Fitting an antibody to a helical face of a DUF1987 protein

The site posed a mixed chemical problem: its helices placed acidic side chains, a lysine and exposed hydrophobic residues close together. A binder had to cover the greasy surface without burying a charge unpaired. The target was a DUF1987 domain-containing protein from Crocinitomicaceae, possibly just one domain of it, and the binder was an antibody Fv. Nothing was assayed, so every structure and effect on binding here was a model's prediction.

Target: MENLVIKGSDKTPHFNMQPNGNISFGGVSMPEDAADFYFRIIDWISDYYRNPSTKTDITVSFKYLNSSSSSMIFKIFHCLNNLHITGKTRVKCYWYYEKSDEMMKNYIERVMTYAEDIDFKVYPTDNILDAQAS

Starting Fv: VH: EVQLVESGGGLVKPGGSLKLSCAASGFTFSDFDMSWVRQSPEKRLEWVAEVNQDGSEKYYPDTLTGRFTISRDNAKNTLYLEMTSLRSEDTAMYYCASNRNGREYWGQGTLVTVSA VL: DIVMTQSPSSLAVSVGEKVTMSCRSSQSIKEDAEFDDNLAWFQQKPGQSPKMLIYWADIRYSGVPDRFTGSGSGTDFTLTISSVQAEDLAVYYCKQGRPPSTFGGGTKLEIK

Computed backbone of the complex, before any changes:
């Protein structure tokens, strides 16, 4: 399977999805039709699920998620949690958010509660742009 | 543009056989699970067969197992349904459907009538 | 087999009204979902094949107007049309996707 690379914009997030298990995404997510934007990521994850790398490392750095994007991300983490449970891979997630963003902090806590088997490392940061650059 | 075009329907006597075909275009056929769904004259919908992306796994309801066989030819972008020992209750419009991660598209159907 | 029960069996409304219809499964469909509950809604207009409106309980299929909303989880699911249009005259079916897939009996929407 191939890499999936999506360049971000002012209104849509970036994605870098590698079959070796290195996965990163973030930025601003407010596409007009979230399902239409996210189905490529969904299909990629579904294909990865069948034959994953032995380690899966996910880096997340969202600056903003509208409610429809939040729903899609929630579904993605549900799938990744199920993948971890299969034992075919070990899923670990590094989630960066702006320290002052209480809404994002609360959202991350909901995702961690729902996807309870994933090993999450959550990092409040002063500048999310610096986290994206790393 | 996605298209699923069913063919092979017609009038058959009880105990007879038919083979339905579904020609697919406008998408990568081998990426999708494929199924057959039928609609009775009373408008009831019933799933009748499913086959995974490479054809290695096939699924049927218990009531139809042994009478209906689904298959796919990915080189020809074609799905098949072989029906044997047909009964009057098999009279229906037969639809071909594609599915990937919840997204499902249906053809226009082909009519099978089983009547003495 | 999971039995899908739709209600009401039919209803009639005027253009611009809100419509709500329900679909109930005989057992939870949540447990085996890869991404979410595998619950779909289909619209069948007169003389046409069924077309998908909603999948995974609440995700609109491509090209479906935002007046159509799916909701619910587990055993209780709802399709809502916020402002009915004349073109919405159809039978609406729900389907659960845990093998073996099963359909509800349909809800017929008529326009007064």
């Amino acid at each position: 399977m191939e890499n999936l690379v999506i360049k971000g914009s002012d209104k849509t997030p970036h994605f870098n999805m590698q079959p070796n298990g290195n996965i990163s995404f973030g930025g601003v997510s407010m596409p007009e039709d979230a399902a239409d934007f996210y189905f490529r990521i969904i299909d990629w994850i579904s294909d990865y699920y069948r034959n994953p790398s032995t380690k899966t490392d996910i880096t997340v750095s969202f600056k903003y998620l509208n409610s429809s994007s939040s729903s899609m991300i929630f579904k993605i983490f549900h799938c990744l949690n199920n993948l971890h449970i299969t034992g075919k891979t070990r899923v670990k997630c590094y989630w960066y958010y702006e320290k002052s963003d209480e809404m994002m902090k609360n959202y991350i806590e909901r995702v961690m509660t729902y996807a309870e088997d994933i090993d999450f490392k959550v990092y409040p940061t002063d500048n999310i742009l610096d986290a994206q650059a790393s | 543009e996605v298209q699923l075009v069913e063919s092979g329907g017609g009038l058959v006597k009880p105990g007879g056989s038919l083979k339905l075909s579904c020609a697919a275009s406008g998408f990568t056929f081998s990426d999708f699970d494929m199924s057959w769904v039928r609609q009775s004259p009373e408008k009831r919908l019933e799933w009748v067969a499913e086959v995974n992306q490479d054809g290695s796994e096939k699924y049927y309801p218990d009531t139809l197992t042994g009478r209906f066989t689904i298959s796919r030819d990915n080189a020809k972008n074609t799905l098949y349904l072989e029906m044997t020992s047909l009964r009057s209750e098999d009279t229906a419009m037969y639809y071909c459907a594609s599915n990937r991660n919840g997204r499902e598209y249906w053809g226009q159907g082909t009519l099978v009538t089983v009547s003495a | 087999d999971i039995v899908m029960t739709q209600s009401p069996s039919s209803l009639a409304v005027s253009v611009g009204e809100k419509v709500t219809m329900s679909c109930r499964s005989s057992q939870s469909i949540k447990e085996d979902a890869e991404f979410d509950d595998n619950l779909a809604w289909f619209q069948q207009k007169p003389g046409q094949s069924p077309k998908m409106l909603i999948y995974w309980a609440d995700i609109r299929y491509s090209g479906v107007p935002d007046r159509f909303t799916g909701s619910g989880s587990g055993t209780d699911f709802t399709l809502t049309i916020s402002s009915v249009q004349a073109e919405d005259l159809a039978v609406y079916y729900c389907k659960q996707g845990r093998p073996p897939s099963t359909f509800g009996g349909g809800t017929k929407l008529e326009i007064k």

Binder residues carry H: or L: for the heavy or light chain, and unprefixed residues belong to the target. Numbering is sequential along each chain. The baseline means the best design so far.

Initially, H:R100, H:N101 and H:R103 in CDR-H3 converged on D43 and its neighbours. In CDR-L1, L:F35 lay against I42, I45, S46 and C79, while L:D36 joined L:D58 of CDR-L2 in pairing with K75.

Mutant 1. With R to N at position H:103, A to L at L:33, F to T at L:35 and R to L at L:60, the predicted binding verdict was strongly unfavorable. No reliable pose emerged. H:R103 had paired with D43 and packed against F39, and threonine probably could not cover the hydrophobic patch under L:F35. Either loss might have mattered, but neither was isolated.

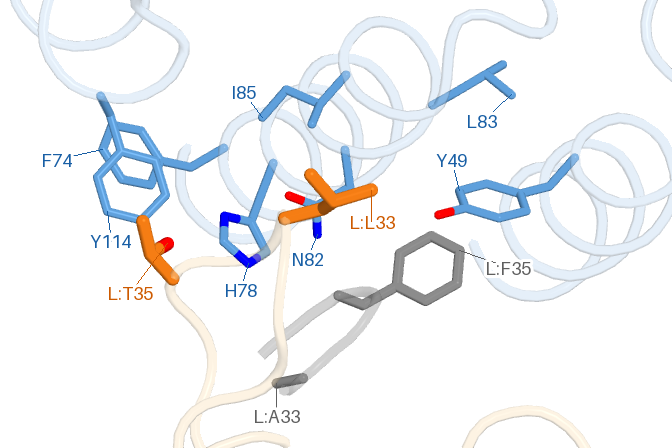
L:F35T and L:A33L overlaid on the baseline pose near Y49, H78 and N82, with old side chains gray, new ones orange and target residues blue. Dashes in these pictures mark polar contacts in a single prediction; the text follows the consensus of the predictions, so the two can differ.

Mutant 2. The variant with R to P at position H:100 was predicted to bind far worse and could not be placed with confidence. The arginine had formed salt bridges with D43 and D47. Proline offered no charge and restricted the backbone, so lost pairing, a distorted CDR-H3 or both could have been responsible.

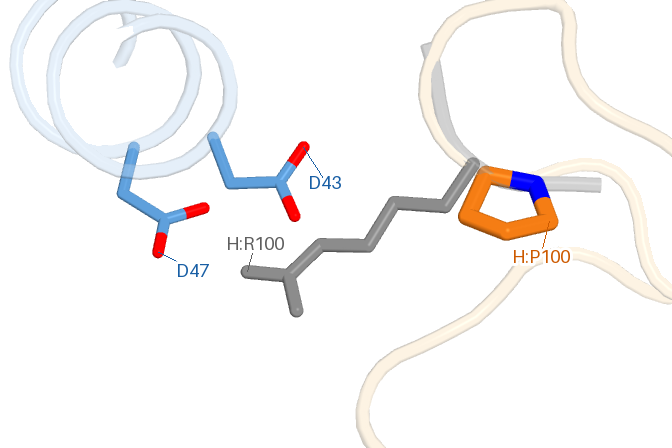
H:R100P overlaid on the baseline pose beside D43 and D47.

Mutant 3. The binder was modified by R to Y at position H:100 and R to I at H:103, and its predicted affinity fell sharply. The model found no convincing complex. Tyrosine and isoleucine could supply packing surface, but neither could balance the charge of D43, which both arginines had engaged.

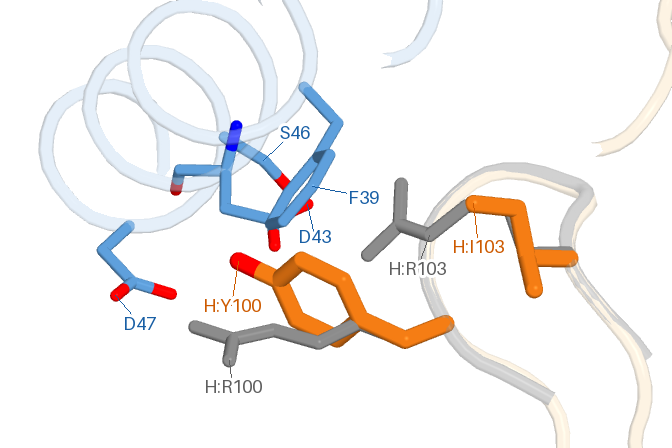
H:R100Y and H:R103I overlaid on the baseline pose near F39, D43 and D47.

Mutant 4. For N to Y at position H:101 with D to V at L:58, the computed verdict was heavily unfavorable, with no dependable pose. The compact asparagine had hydrogen-bonded to D43 and S46 while resting on I42, a space that a ring may have overcrowded. Valine, meanwhile, could not replace the salt bridge from L:D58 to K75.

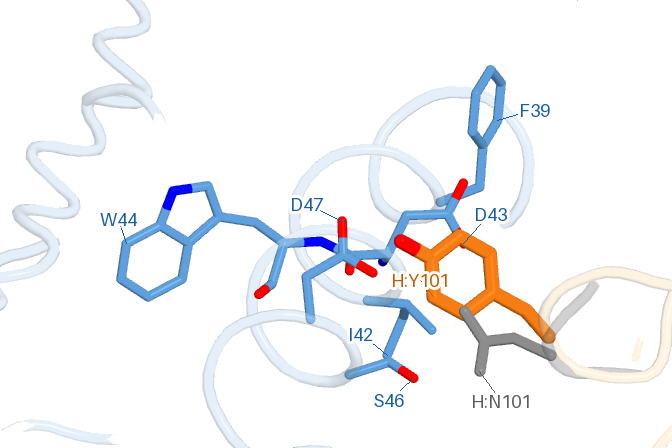
H:N101Y overlaid on the baseline pose among I42, D43 and S46.

Mutant 5. The variant carrying R to E at position H:103 and D to Y at L:36 was expected to bind much worse. Its placement was uncertain. Glutamate put a negative charge where arginine had paired with D43, plausibly turning attraction into repulsion, and tyrosine removed one of the acidic partners of K75.

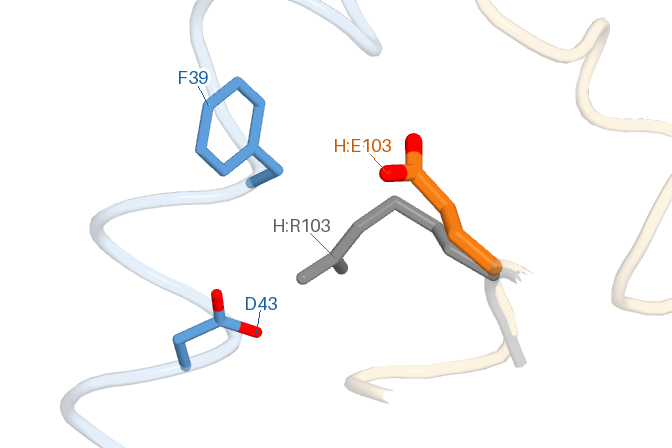
H:R103E overlaid on the baseline pose beside F39 and D43.

Mutant 6. With Y to F at position L:55 and R to N at L:98, predicted affinity rose, and this became the baseline. Framework residue L:Y55 had only grazed A35, whereas phenylalanine, lacking the hydroxyl, packed against F39. Position L:98 in CDR-L3 had no stable target contact either way. Elsewhere, L:E34 gained contacts with S46, Y49 and C79, and L:A33 lost its backbone hydrogen bond to H78. Neither mutation could be credited alone.

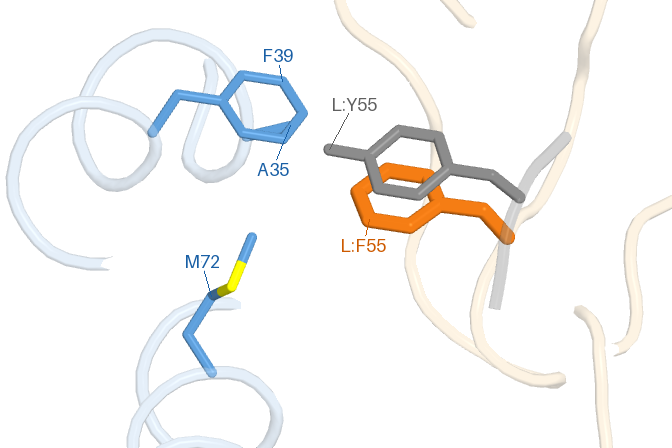
L:Y55F with A35, F39 and M72.

Mutant 7. For K to S at position L:30, E to R at L:34, D to G at L:36 and F back to Y at L:55, the modelled verdict was favorable. This became the baseline, keeping L:N98. L:R34 gave up the glutamate's bonds to S46 and R50 but lay against Y49 and C79, perhaps using its long aliphatic stem, and made a backbone hydrogen bond to N82. Glycine surrendered the K75 salt bridge, L:Y55 left F39, and L:30 stayed away from the target. Those lost contacts were evidently dispensable in this combination, though the source of the gain was unclear.

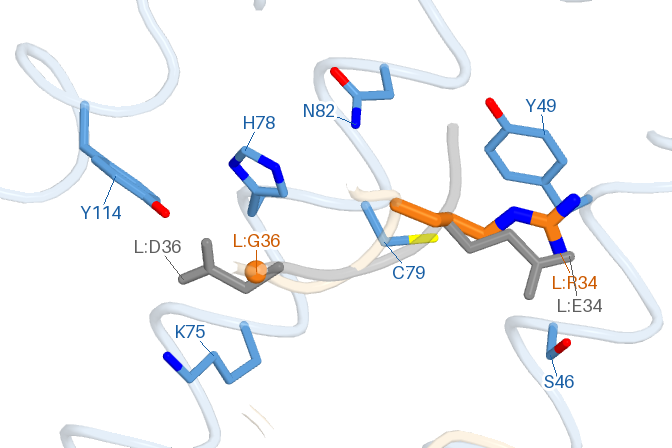
L:E34R and L:D36G with Y49, K75, C79 and N82.

Mutant 8. The variant with A to P at position L:33, Y to W at L:55, I to L at L:59 and R to S at L:60 was predicted to bind about as well, so the baseline stayed. Proline added packing on Y49, tryptophan reached F39, and leucine kept the isoleucine's contacts with S71, M72 and K75. Position L:60 remained peripheral. However, H:N101 and L:W56 both came off I42, so gains and losses may have cancelled.

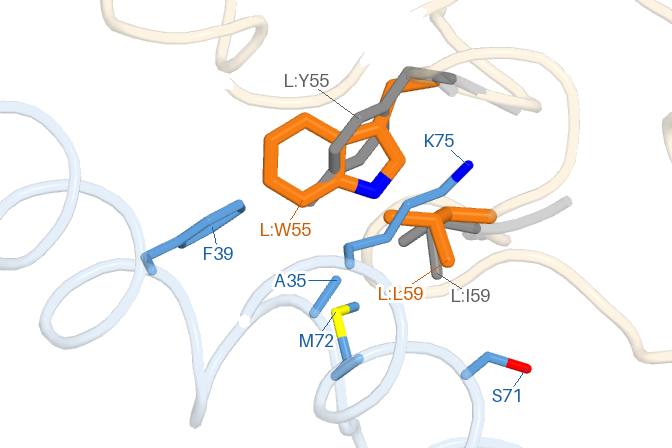
L:I59L and L:Y55W near F39, S71, M72 and K75.

Mutant 9. The binder received F to D at position L:35, Y to F at L:55, R to W at L:60 and S to A at L:62, and its computed affinity dropped steeply. No trustworthy pose remained. Aspartate was the leading suspect, since it put a charge where a ring had covered I42, I45 and C79. Alanine also lacked the hydroxyl with which L:S62 could hydrogen-bond to D33.

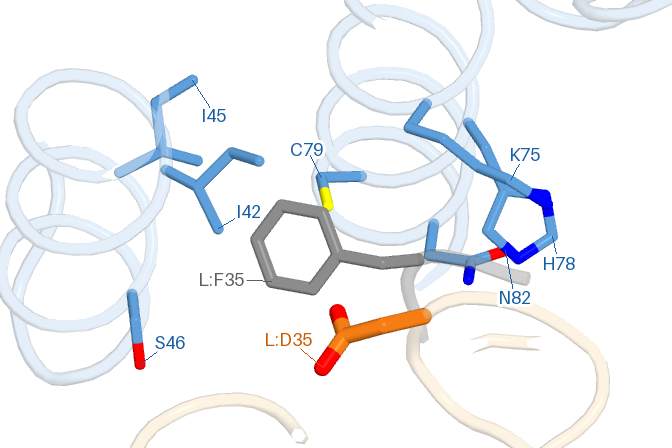
L:F35D among I42, I45, K75 and C79.

Mutant 10. With R to K at position H:100 and G to E at L:36, the predicted verdict was strongly unfavorable. The complex still had a pose, in which lysine kept the D43 salt bridge but lost D47. H:N101 shifted from I42 toward D47, and L:R34 stopped packing on C79. Arginine's broad guanidinium group may have spanned the acids better, although L:E36, which only brushed H78 and Y114, could also have disturbed CDR-L1.

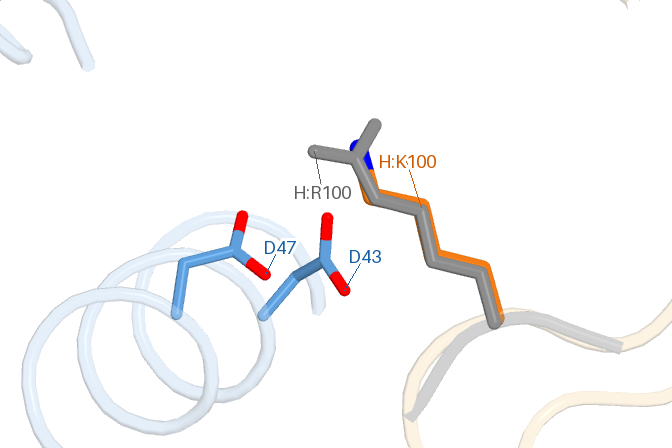
H:R100K beside D43 and D47, with the old binder laid onto the new pose.

Mutant 11. The variant with R to Y at position L:34, F to T at L:35, D to E at L:58 and I to W at L:59 was modelled as binding far worse, without a credible pose. As in mutant 1, threonine replaced the ring over the hydrophobic patch. Glutamate preserved the charge facing K75 but changed its reach, and tryptophan may have been too bulky against S71 and M72.

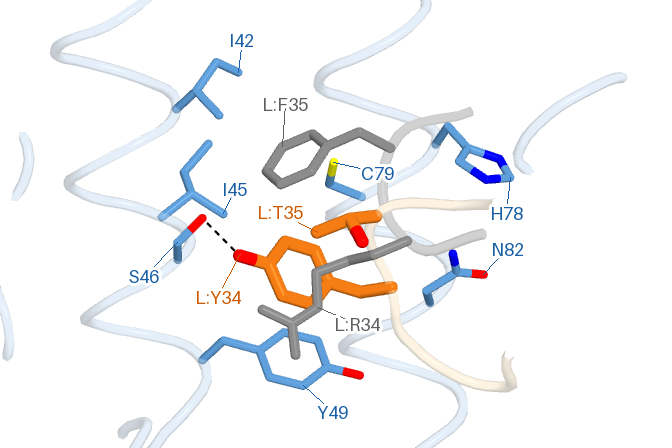
L:R34Y and L:F35T near I42, I45, Y49 and C79.

Mutant 12. After G to R at position L:36 and R to L at L:60, expected affinity fell a long way, and the pose became unreliable. Both original residues had made only glancing contact, so lost interactions did not explain this. Arginine may have been repelled by nearby K75, or the loop may have needed glycine's flexibility. The leucine, also present in mutant 1, could not be ruled out.

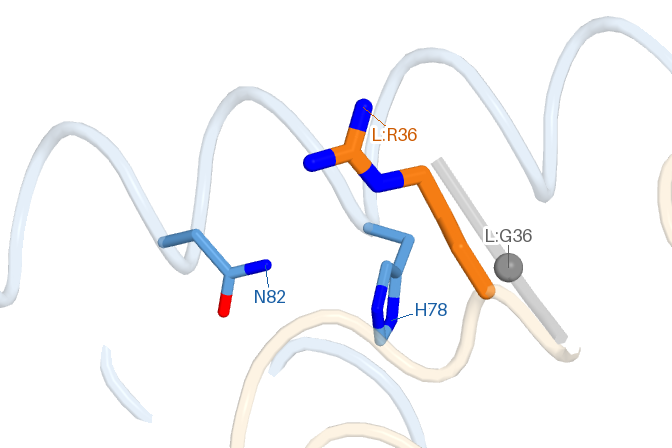
L:G36R overlaid on the baseline pose near H78 and N82.

Mutant 13. For R to N at position H:100, R to M at L:34, F to I at L:35 and S to K at L:62, the computed verdict was very unfavorable. The model could not settle on a complex. Asparagine removed the charge facing D43 and D47, while isoleucine, though hydrophobic, lacked phenylalanine's broad flat face. Contacts with Y49 and D33 were also at stake, so blame could not be assigned.

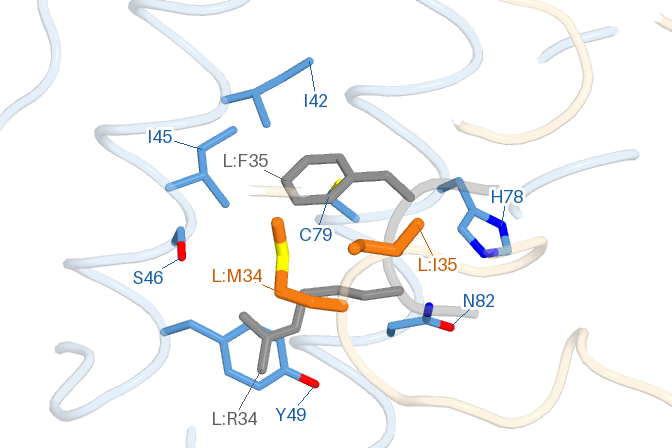
L:R34M and L:F35I near I42, I45, Y49 and C79.

Mutant 14. The variant with Y to A at position L:61 was predicted to bind better and became the baseline. This CDR-L2 position only skimmed A35 before and after, so its contacts did not explain the gain. Removing the ring may have helped the loop settle.

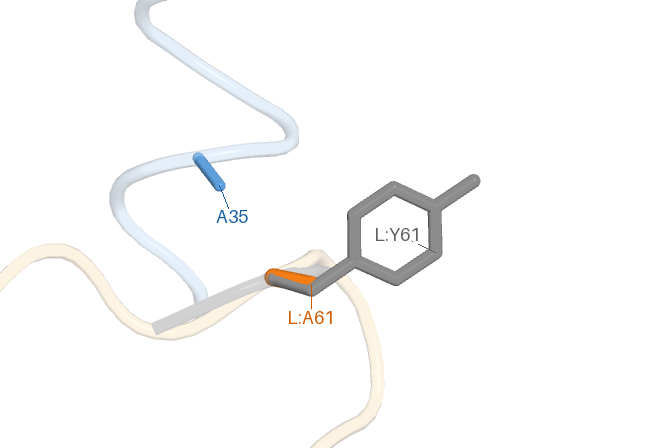
L:Y61A beside A35.

Mutant 14 was the best overall, predicted to bind far better than the start through a confidently modelled interface. It carried L:K30S, L:E34R, L:D36G, L:Y61A and L:R98N, with the heavy chain unchanged.

Final Fv: VH: EVQLVESGGGLVKPGGSLKLSCAASGFTFSDFDMSWVRQSPEKRLEWVAEVNQDGSEKYYPDTLTGRFTISRDNAKNTLYLEMTSLRSEDTAMYYCASNRNGREYWGQGTLVTVSA VL: DIVMTQSPSSLAVSVGEKVTMSCRSSQSISEDARFGDNLAWFQQKPGQSPKMLIYWADIRASGVPDRFTGSGSGTDFTLTISSVQAEDLAVYYCKQGNPPSTFGGGTKLEIK

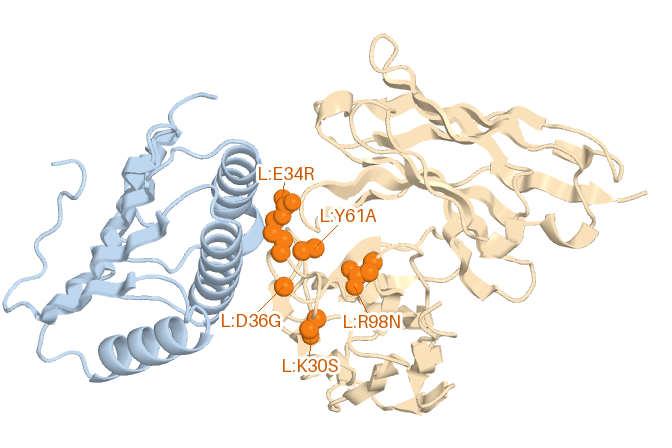
The final complex, with the target pale blue, the binder pale orange and side chains that differ from the start as orange spheres.

The predictions favored arginines at H:100 and H:103 against the D43/D47 patch, with a compact hydrogen-bonding residue at H:101. They favored phenylalanine at L:35 over I42, I45 and C79, and aspartate at L:58 for K75, flanked by L:W56 and a medium-sized aliphatic residue at L:59. At the edges, the best design used a long side chain at L:34 against Y49, serine at L:62 for D33, and small residues at L:36 and L:61.

The changes to avoid were replacing the CDR-H3 arginines, even H:R100 with lysine, giving up the L:F35 ring, and putting a large side chain at L:36. Most of that evidence came from combined mutations, with only H:R100P and L:Y61A tested alone. Every predicted gain left the central contacts in place and adjusted the light chain around them.